A tryptophan on a helix of the MaoC-like domain-containing protein from Nocardiaceae is the landmark of this target site. Around it lie an arginine, a threonine and loops bearing proline and phenylalanine. Our binder is a minibinder of 91 residues.

Target sequence: MTASTTTSTTVASPADLLTYVGKPLGTSRWRHITQPDVDQFAKATGDEQWIHVDVERAKTGPFGGTIAHGYMTLSLVAPLFDDILKVENLGMGVNYGLNKTRFPAPVPVGSRVRLSATVANAEEIKGGVQIVASITIEREGGDKPVCIAEAVLRYYD

Starting binder sequence: MTKLEELKRFFSKEFKSPEELVGEILGQVLQFDFDDSYKELFEAVFEVLKEEYGLSKEEIFEIFYDALLRLLDEEEAEEVFEILEKMYDER

Computed backbone of the complex, before any changes:
């Protein structure tokens, strides 16, 4: 039994992120992927394919059970990124966009996933700093990421 | 019941034709990177196609190739086809 392995980076201001290009930011907590959460996502988006929501049918299907939507896994970037980067003296943080996203492996419902990230790029913008974070979401016990993404994040003074 | 037997029963029950079975399973799997981790899954598909539909290897792989071309570009389809053929030949 081990304690949480969350690691994080704290910077004194948005400007300090300019010095983090190429550096890892940390690793988030594990997030448990549950059927109720997947059901809510399916209902909210209208993506109610049986591989996500039909537990009985999925048990004998190609994945041995239901799987989370790739887009649900991607949506976890926002809450999990808060575990790994704290920006002090921050006016506002904005999830500005994404560049590239892939889903190399499925996420079986019941799995735990966690996020890690590295700063791929950082640049000064009017009123703050923009970074590109190279994000990996991994599944506990998996050997391939379940999501890889480039998140574009803005931090304003 | 073994995992293989469970998959075979599911496939026989859920799909009306070889084309439907192959297309659905490939469509689900190809959302993700394709590699030999799906070997057991495709063993079940191959066995249903041979045992229940009486298909030869050539007929099976015509169906797979047609489905792959609907789902992937030609270069990607050829890569996956080679992996599937290796799976078939090594069983």
């Amino acid at each position: 039994m081990t304690a949480s392995t969350t690691t994080s980076t704290t910077v004194a201001s948005p400007a300090d992120l300019l010095t983090y290009v190429g550096k890892p930011l940390g690793t988030s907590r594990w997030r448990h992927i549950t059927q109720p959460d997947v059901d809510q996502f399916a209902k909210a988006t209208g993506d109610e394919q049986w591989i996500h929501v039909d537990v009985e049918r999925a048990k004998t299907g190609p994945f041995g059970g239901t799987i989370a939507h790739g887009y649900m896994t991607l949506s976890l970037v926002a809450p999990l990124f808060d575990d790994i980067l704290k920006v002090e003296n921050l006016g506002m943080g904005v999830n500005y966009g994404l560049n590239k996203t892939r889903f190399p492996a499925p996420v079986p419902v019941g799995s735990r996933v966690r996020l890690s990230a590295t700063v791929a790029n950082a640049e000064e913008i009017k009123g703050g700093v923009q970074i590109v974070a190279s994000i990996t979401i991994e599944r506990e016990g998996g050997d391939k990421p379940v999501c890889i993404a480039e998140a574009v994040l803005r931090y304003y003074d | 019941m073994t995992k293989l037997e469970e998959l075979k029963r599911f496939f026989s029950k859920e799909f009306k034709s070889p084309e439907e079975l192959v297309g659905e399973i490939l469509g689900q799997v190809l959302q993700f990177d394709f590699d030999d981790s799906y070997k057991e899954l495709f063993e079940a598909v191959f066995e249903v196609l041979k045992e229940e539909y009486g298909l030869s290897k050539e007929e099976i792989f015509e169906i797979f190739y047609d489905a792959l071309l609907r789902l992937l570009d030609e270069e990607e389809a050829e890569e996956v086809f080679e992996i599937l053929e290796k799976m078939y030949d090594e069983r």

All structures and binding outcomes here come from computation, not measurement. Each step makes one or more replacements in the baseline, meaning the best design so far.

We begin in a binder loop, changing aspartate 35 to glutamate, and predicted affinity falls. Asp35 forms a salt bridge with the target's Lys144. Glutamate keeps the charge on a longer side chain, but the model cannot place this variant reliably, so its contacts offer no explanation. Asp35 stays.

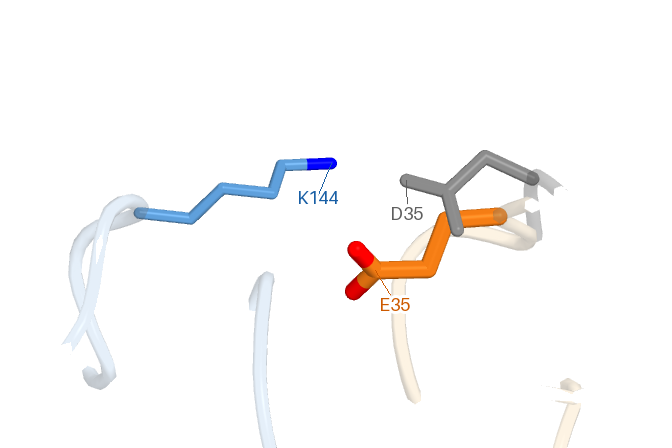
Aspartate 35 to glutamate beside Lys144, with the old side chain gray, the new one orange and the target blue, as in all close-ups. The close-ups each come from a single predicted structure, whose polar contacts are dashed; some don't hold up in repeat predictions, and the text doesn't count them.

Changing glutamine 28 to isoleucine, in the binder's second helix, is predicted to be beneficial. Gln28 rests against the target's Ile51 and Phe63; isoleucine keeps both and also reaches Trp50. A hydrocarbon side chain probably suits this nonpolar patch better than an amide, which is costly to remove from water. Ile28 enters the baseline.

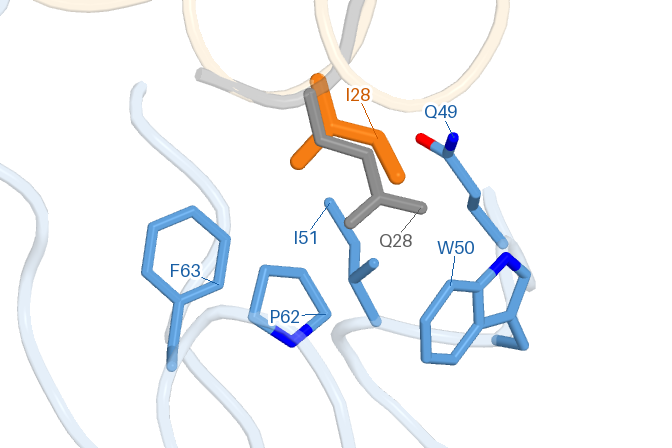
Glutamine 28 to isoleucine, with target residues Trp50, Ile51 and Phe63.

In the binder's first helix, phenylalanine 10 to tyrosine scores below the baseline. Phe10 lies against the target's Trp50, Arg57, Thr60 and Gly61. Tyrosine keeps only Arg57, to which it also hydrogen-bonds, while the binder's Glu24 gains a hydrogen bond to Trp50. The new polar contacts apparently do not repay the lost packing, and we keep Phe10.

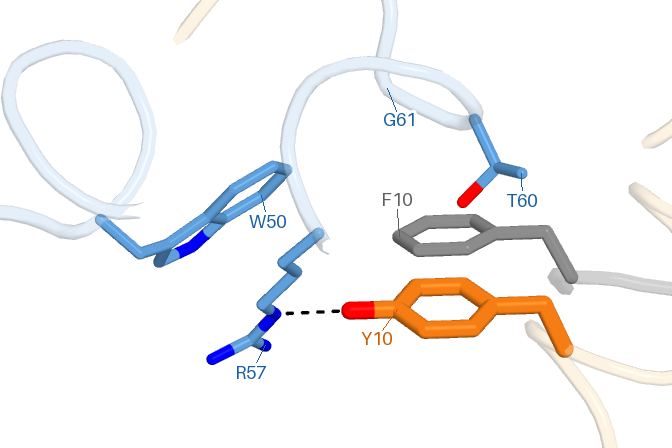
Phenylalanine 10 to tyrosine, with target residues Trp50, Arg57, Thr60 and Gly61.

The next step pairs phenylalanine 10 to tryptophan with aspartate 33 to glutamate, and computed binding goes down. The new tryptophan touches the target's Trp50, Thr60, Gly61 and Pro62 and hydrogen-bonds to Thr60, but leaves Arg57. In the binder loop, Glu33 preserves the packing and backbone hydrogen bond with the target's Pro104 but loses the salt bridge to Arg102. Either loss could matter, and neither replacement is kept.

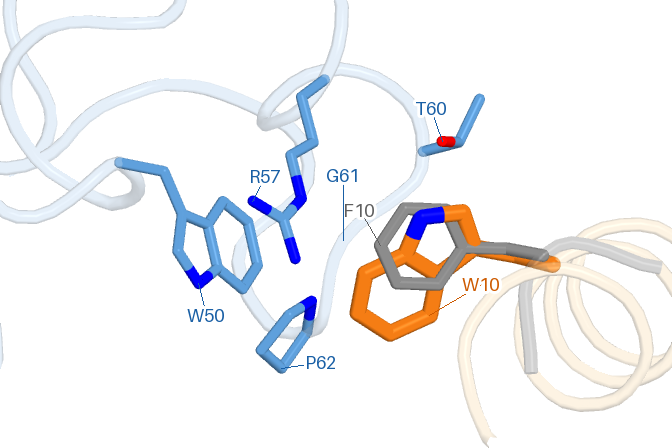
Phenylalanine 10 to tryptophan, with target residues Trp50, Arg57, Thr60 and Pro62.

With lysine 3 to arginine, early in the first helix, predicted affinity rises. Lys3 has no lasting contact with the target, whereas arginine hydrogen-bonds to the backbone of its Gly61 and Pro62. The binder's Glu6 also settles against the target's Thr60. Arginine's flat guanidinium group has several donors, which plausibly lets it span neighbouring carbonyls in this loop. Arg3 is carried forward.

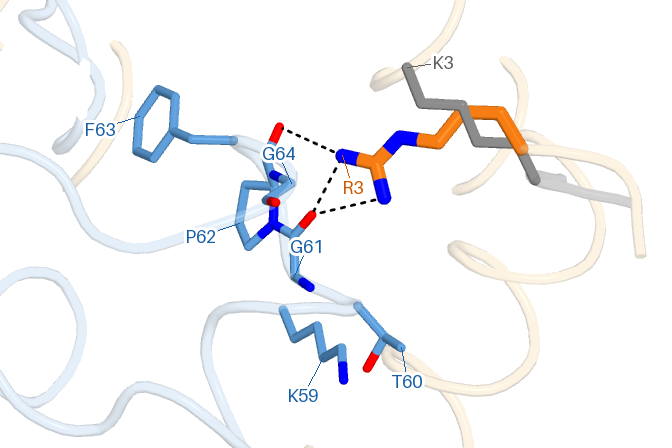
Lysine 3 to arginine, beside the target segment from Lys59 to Gly64.

Changing phenylalanine 32 to isoleucine makes the design far less likely to bind, by the model. From a binder loop, Phe32 contacts the target's Phe63, Ile67, Ala105 and Pro106. Isoleucine no longer reaches Ile67, and the backbone hydrogen bond of the binder's Asp33 shifts from the target's Pro104 to Phe103. The smaller, branched side chain may underfill this patch and disturb the loop, despite contacts gained elsewhere. Phe32 remains.

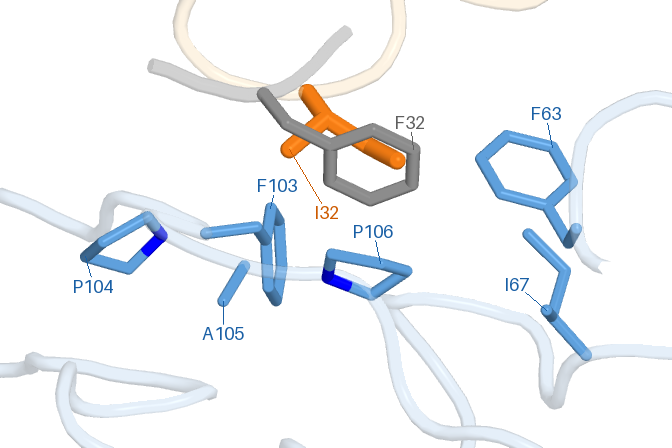
Phenylalanine 32 to isoleucine, with target residues Phe63, Ile67 and Phe103 through Pro106.

Arginine 3 to threonine scores far below the baseline. The hydrogen bonds to the target's Gly61 and Pro62 vanish, presumably because threonine is too short. Further along the helix, the binder's Glu6, Phe10 and Glu14 lose packing against the target's Thr60, Pro62 and Arg57, respectively. This suggests that Arg3, which we retain, helps seat the whole helix.

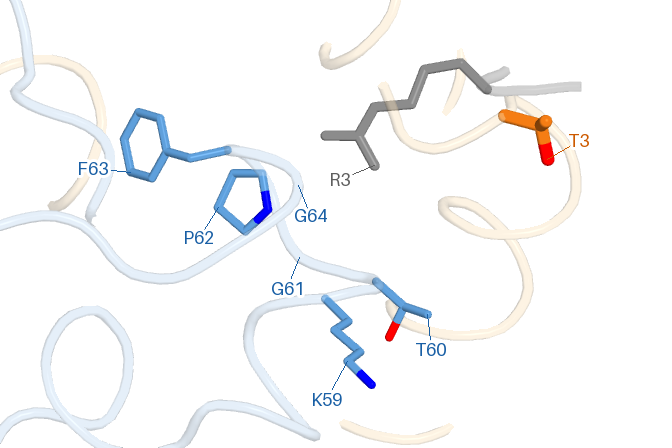
Arginine 3 to threonine, near the target's Gly61 and Pro62.

Also in the first helix, leucine 7 to methionine is predicted to be deleterious. Leu7 only grazes the target's Thr60, Gly61 and Pro62, and methionine brushes just Thr60 and Gly61. The binder's Glu6, Phe10 and Glu14 lose the same packing as in the previous step, so the effect may be indirect, through the position of the helix. Leu7 stays.

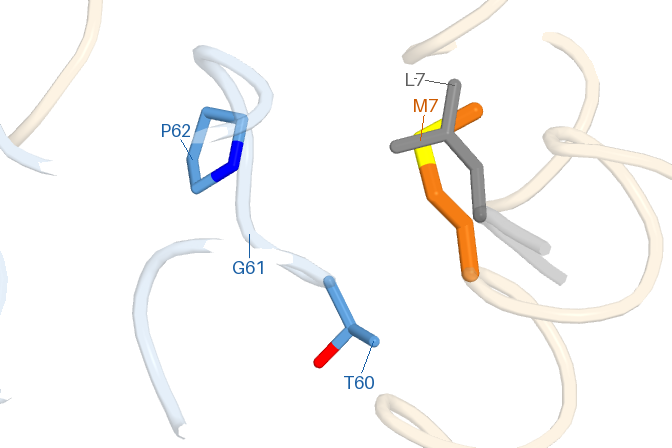
Leucine 7 to methionine, with target residues Thr60, Gly61 and Pro62.

When we change phenylalanine 10 to histidine, predicted affinity falls sharply. In this baseline Phe10 touches the target's Trp50, Arg57, Thr60, Gly61 and Pro62. Histidine holds only Thr60, through packing and a hydrogen bond. In these surroundings the smaller, more polar ring seems unable to cover the same surface, and it is set aside.

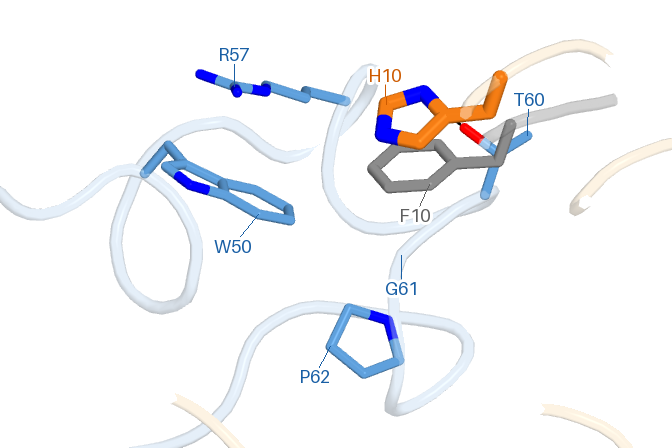
Phenylalanine 10 to histidine, with target residues Trp50, Arg57 and Thr60 through Pro62.

Computed binding also goes down with phenylalanine 10 to methionine. Methionine retains the target's Trp50 and Thr60 but gives up Arg57, Gly61 and Pro62. Being nonpolar is apparently not enough, perhaps because a flexible chain lacks the broad face of a ring. The baseline is unchanged.

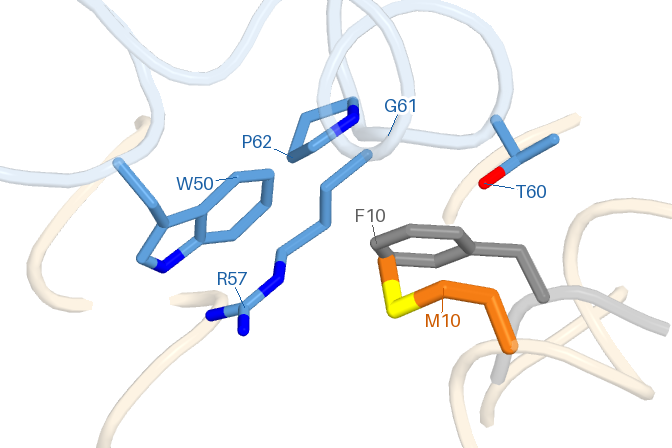
Phenylalanine 10 to methionine, with target residues Trp50, Arg57 and Thr60 through Pro62.

Glutamate 14 to tyrosine, in the first helix, scores above the baseline. Glu14 both leans on the target's Arg57 and forms a salt bridge with it. Tyrosine keeps only the packing, and the binder's Ile28 regains a contact with the target's Trp50 that had lapsed. An aromatic ring can be a good partner for arginine, and may be worth more here than a charge pair competing with water. We adopt Tyr14.

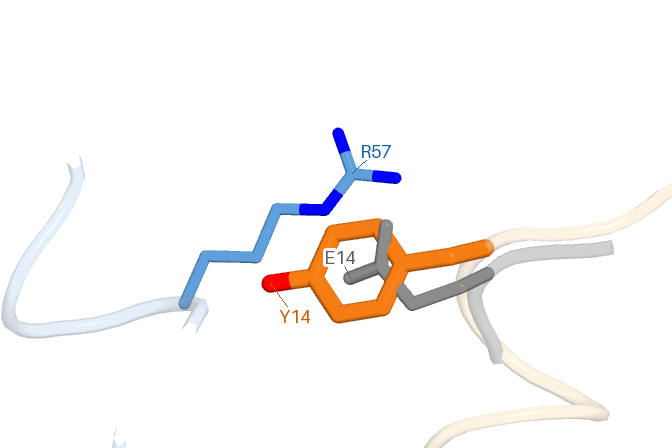
Glutamate 14 to tyrosine, beside the target's Arg57.

Together, glutamate 6 to glycine and phenylalanine 10 to leucine are predicted to be strongly deleterious. Glycine hardly reaches the target's Thr60, where Glu6 rested. Leucine keeps Arg57 and Thr60 but loses Trp50, Gly61 and Pro62, although the binder's Leu7 now meets Gly61. Reduced packing and glycine's tendency to destabilize helices could both contribute; this step cannot separate them. Both replacements are dropped.

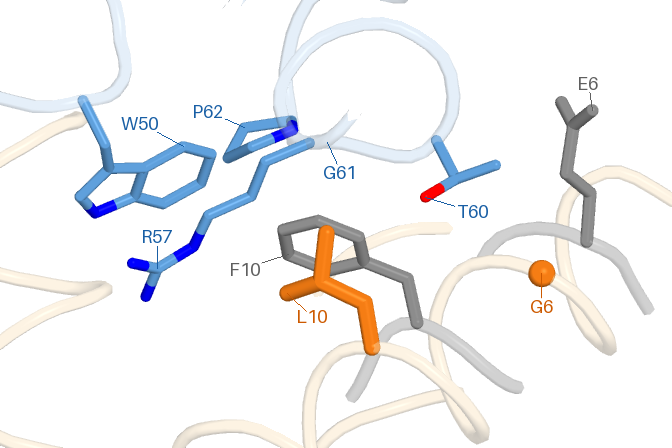
Glutamate 6 to glycine and phenylalanine 10 to leucine, with target residues Trp50, Arg57 and Thr60.

In the binder's third helix, tyrosine 53 to phenylalanine is predicted to be roughly neutral. Neither side chain engages the target consistently, which probably explains why removing the hydroxyl matters little. The baseline keeps Tyr53.

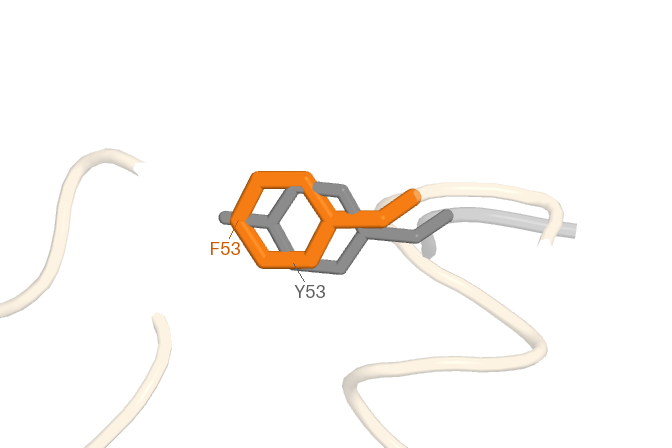
Tyrosine 53 to phenylalanine, with no target residue near enough to draw.

Combining phenylalanine 10 to histidine with phenylalanine 15 to tyrosine makes the design more likely to bind, by the model. This time His10 lies against the target's Trp50, Arg57, Thr60 and Gly61, and hydrogen-bonds to the side chain and backbone of Thr60. In the binder loop, Phe15 only skimmed Arg57, but Tyr15 hydrogen-bonds to it. The binder's Glu24 adds a salt bridge to the same arginine.

Recall that histidine alone scored far below its baseline. A better-held Arg57 may now help the ring settle, but Tyr14 has also arrived since then, so we cannot credit Tyr15 alone. Both replacements are carried forward.

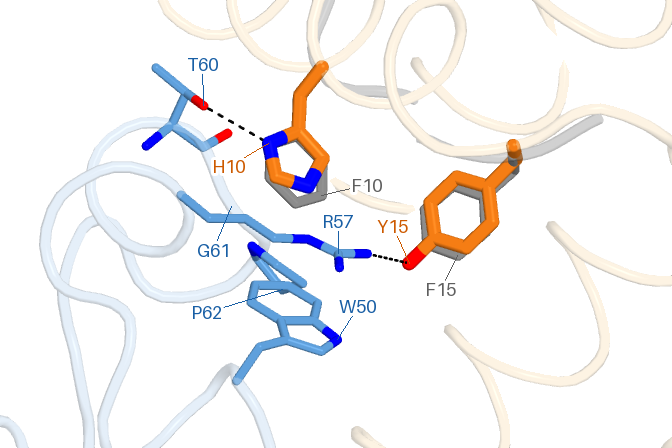
Phenylalanine 10 to histidine and phenylalanine 15 to tyrosine, with target residues Trp50, Arg57 and Thr60.

With arginine 3 to tyrosine, predicted affinity falls. Tyrosine keeps a hydrogen bond to the backbone of the target's Pro62 but loses the one to Gly61. A hydroxyl probably cannot bridge this loop as guanidinium does, and Arg3 stays.

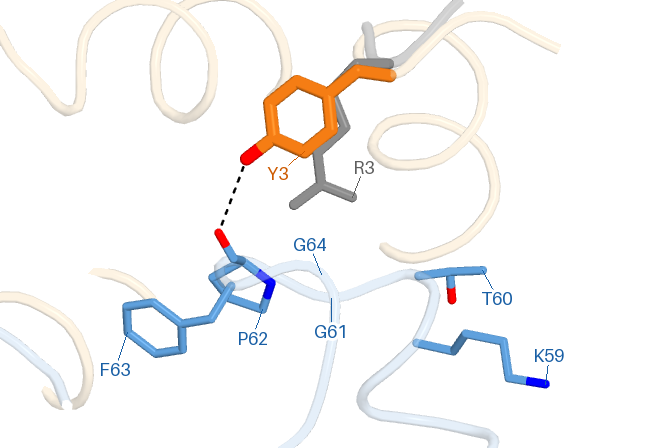
Arginine 3 to tyrosine, beside the target segment from Lys59 to Gly64.

The best design overall combines lysine 3 to arginine, phenylalanine 10 to histidine, glutamate 14 to tyrosine, phenylalanine 15 to tyrosine and glutamine 28 to isoleucine. Its computed binding is far above that of the start, and its interface is predicted with confidence.

Final binder sequence: MTRLEELKRHFSKYYKSPEELVGEILGIVLQFDFDDSYKELFEAVFEVLKEEYGLSKEEIFEIFYDALLRLLDEEEAEEVFEILEKMYDER

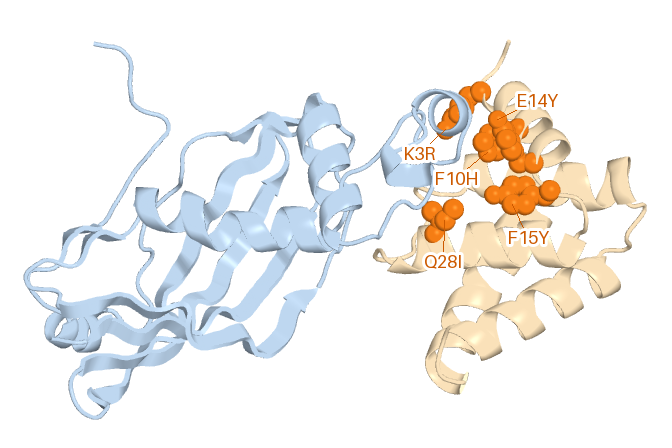
The whole final complex, with the target pale blue, the binder pale orange and side chains that differ from the start as orange spheres.

What does this target want from a binder? On its nonpolar surface, the predictions favor isoleucine at binder position 28, against Trp50, Ile51 and Phe63, and phenylalanine at 32, reaching from Phe63 and Ile67 to the loop around Ala105. Nearby, they favor aspartates at 33 and 35, paired with the target's Arg102 and Lys144, though position 33 is never varied alone.

Along the binder's first helix, they favor arginine at 3 for the backbone of the target's Gly61 and Pro62, leucine at 7, and tyrosine at 14 against the target's Arg57. Position 10 does best with a ring that covers Trp50, Arg57, Thr60 and Gly61 together: phenylalanine, or histidine when tyrosines occupy 14 and 15. The predictions argue against shrinking the side chains at 3 or 32, lengthening the aspartate at 35, and trading broad packing at 10 for an isolated hydrogen bond.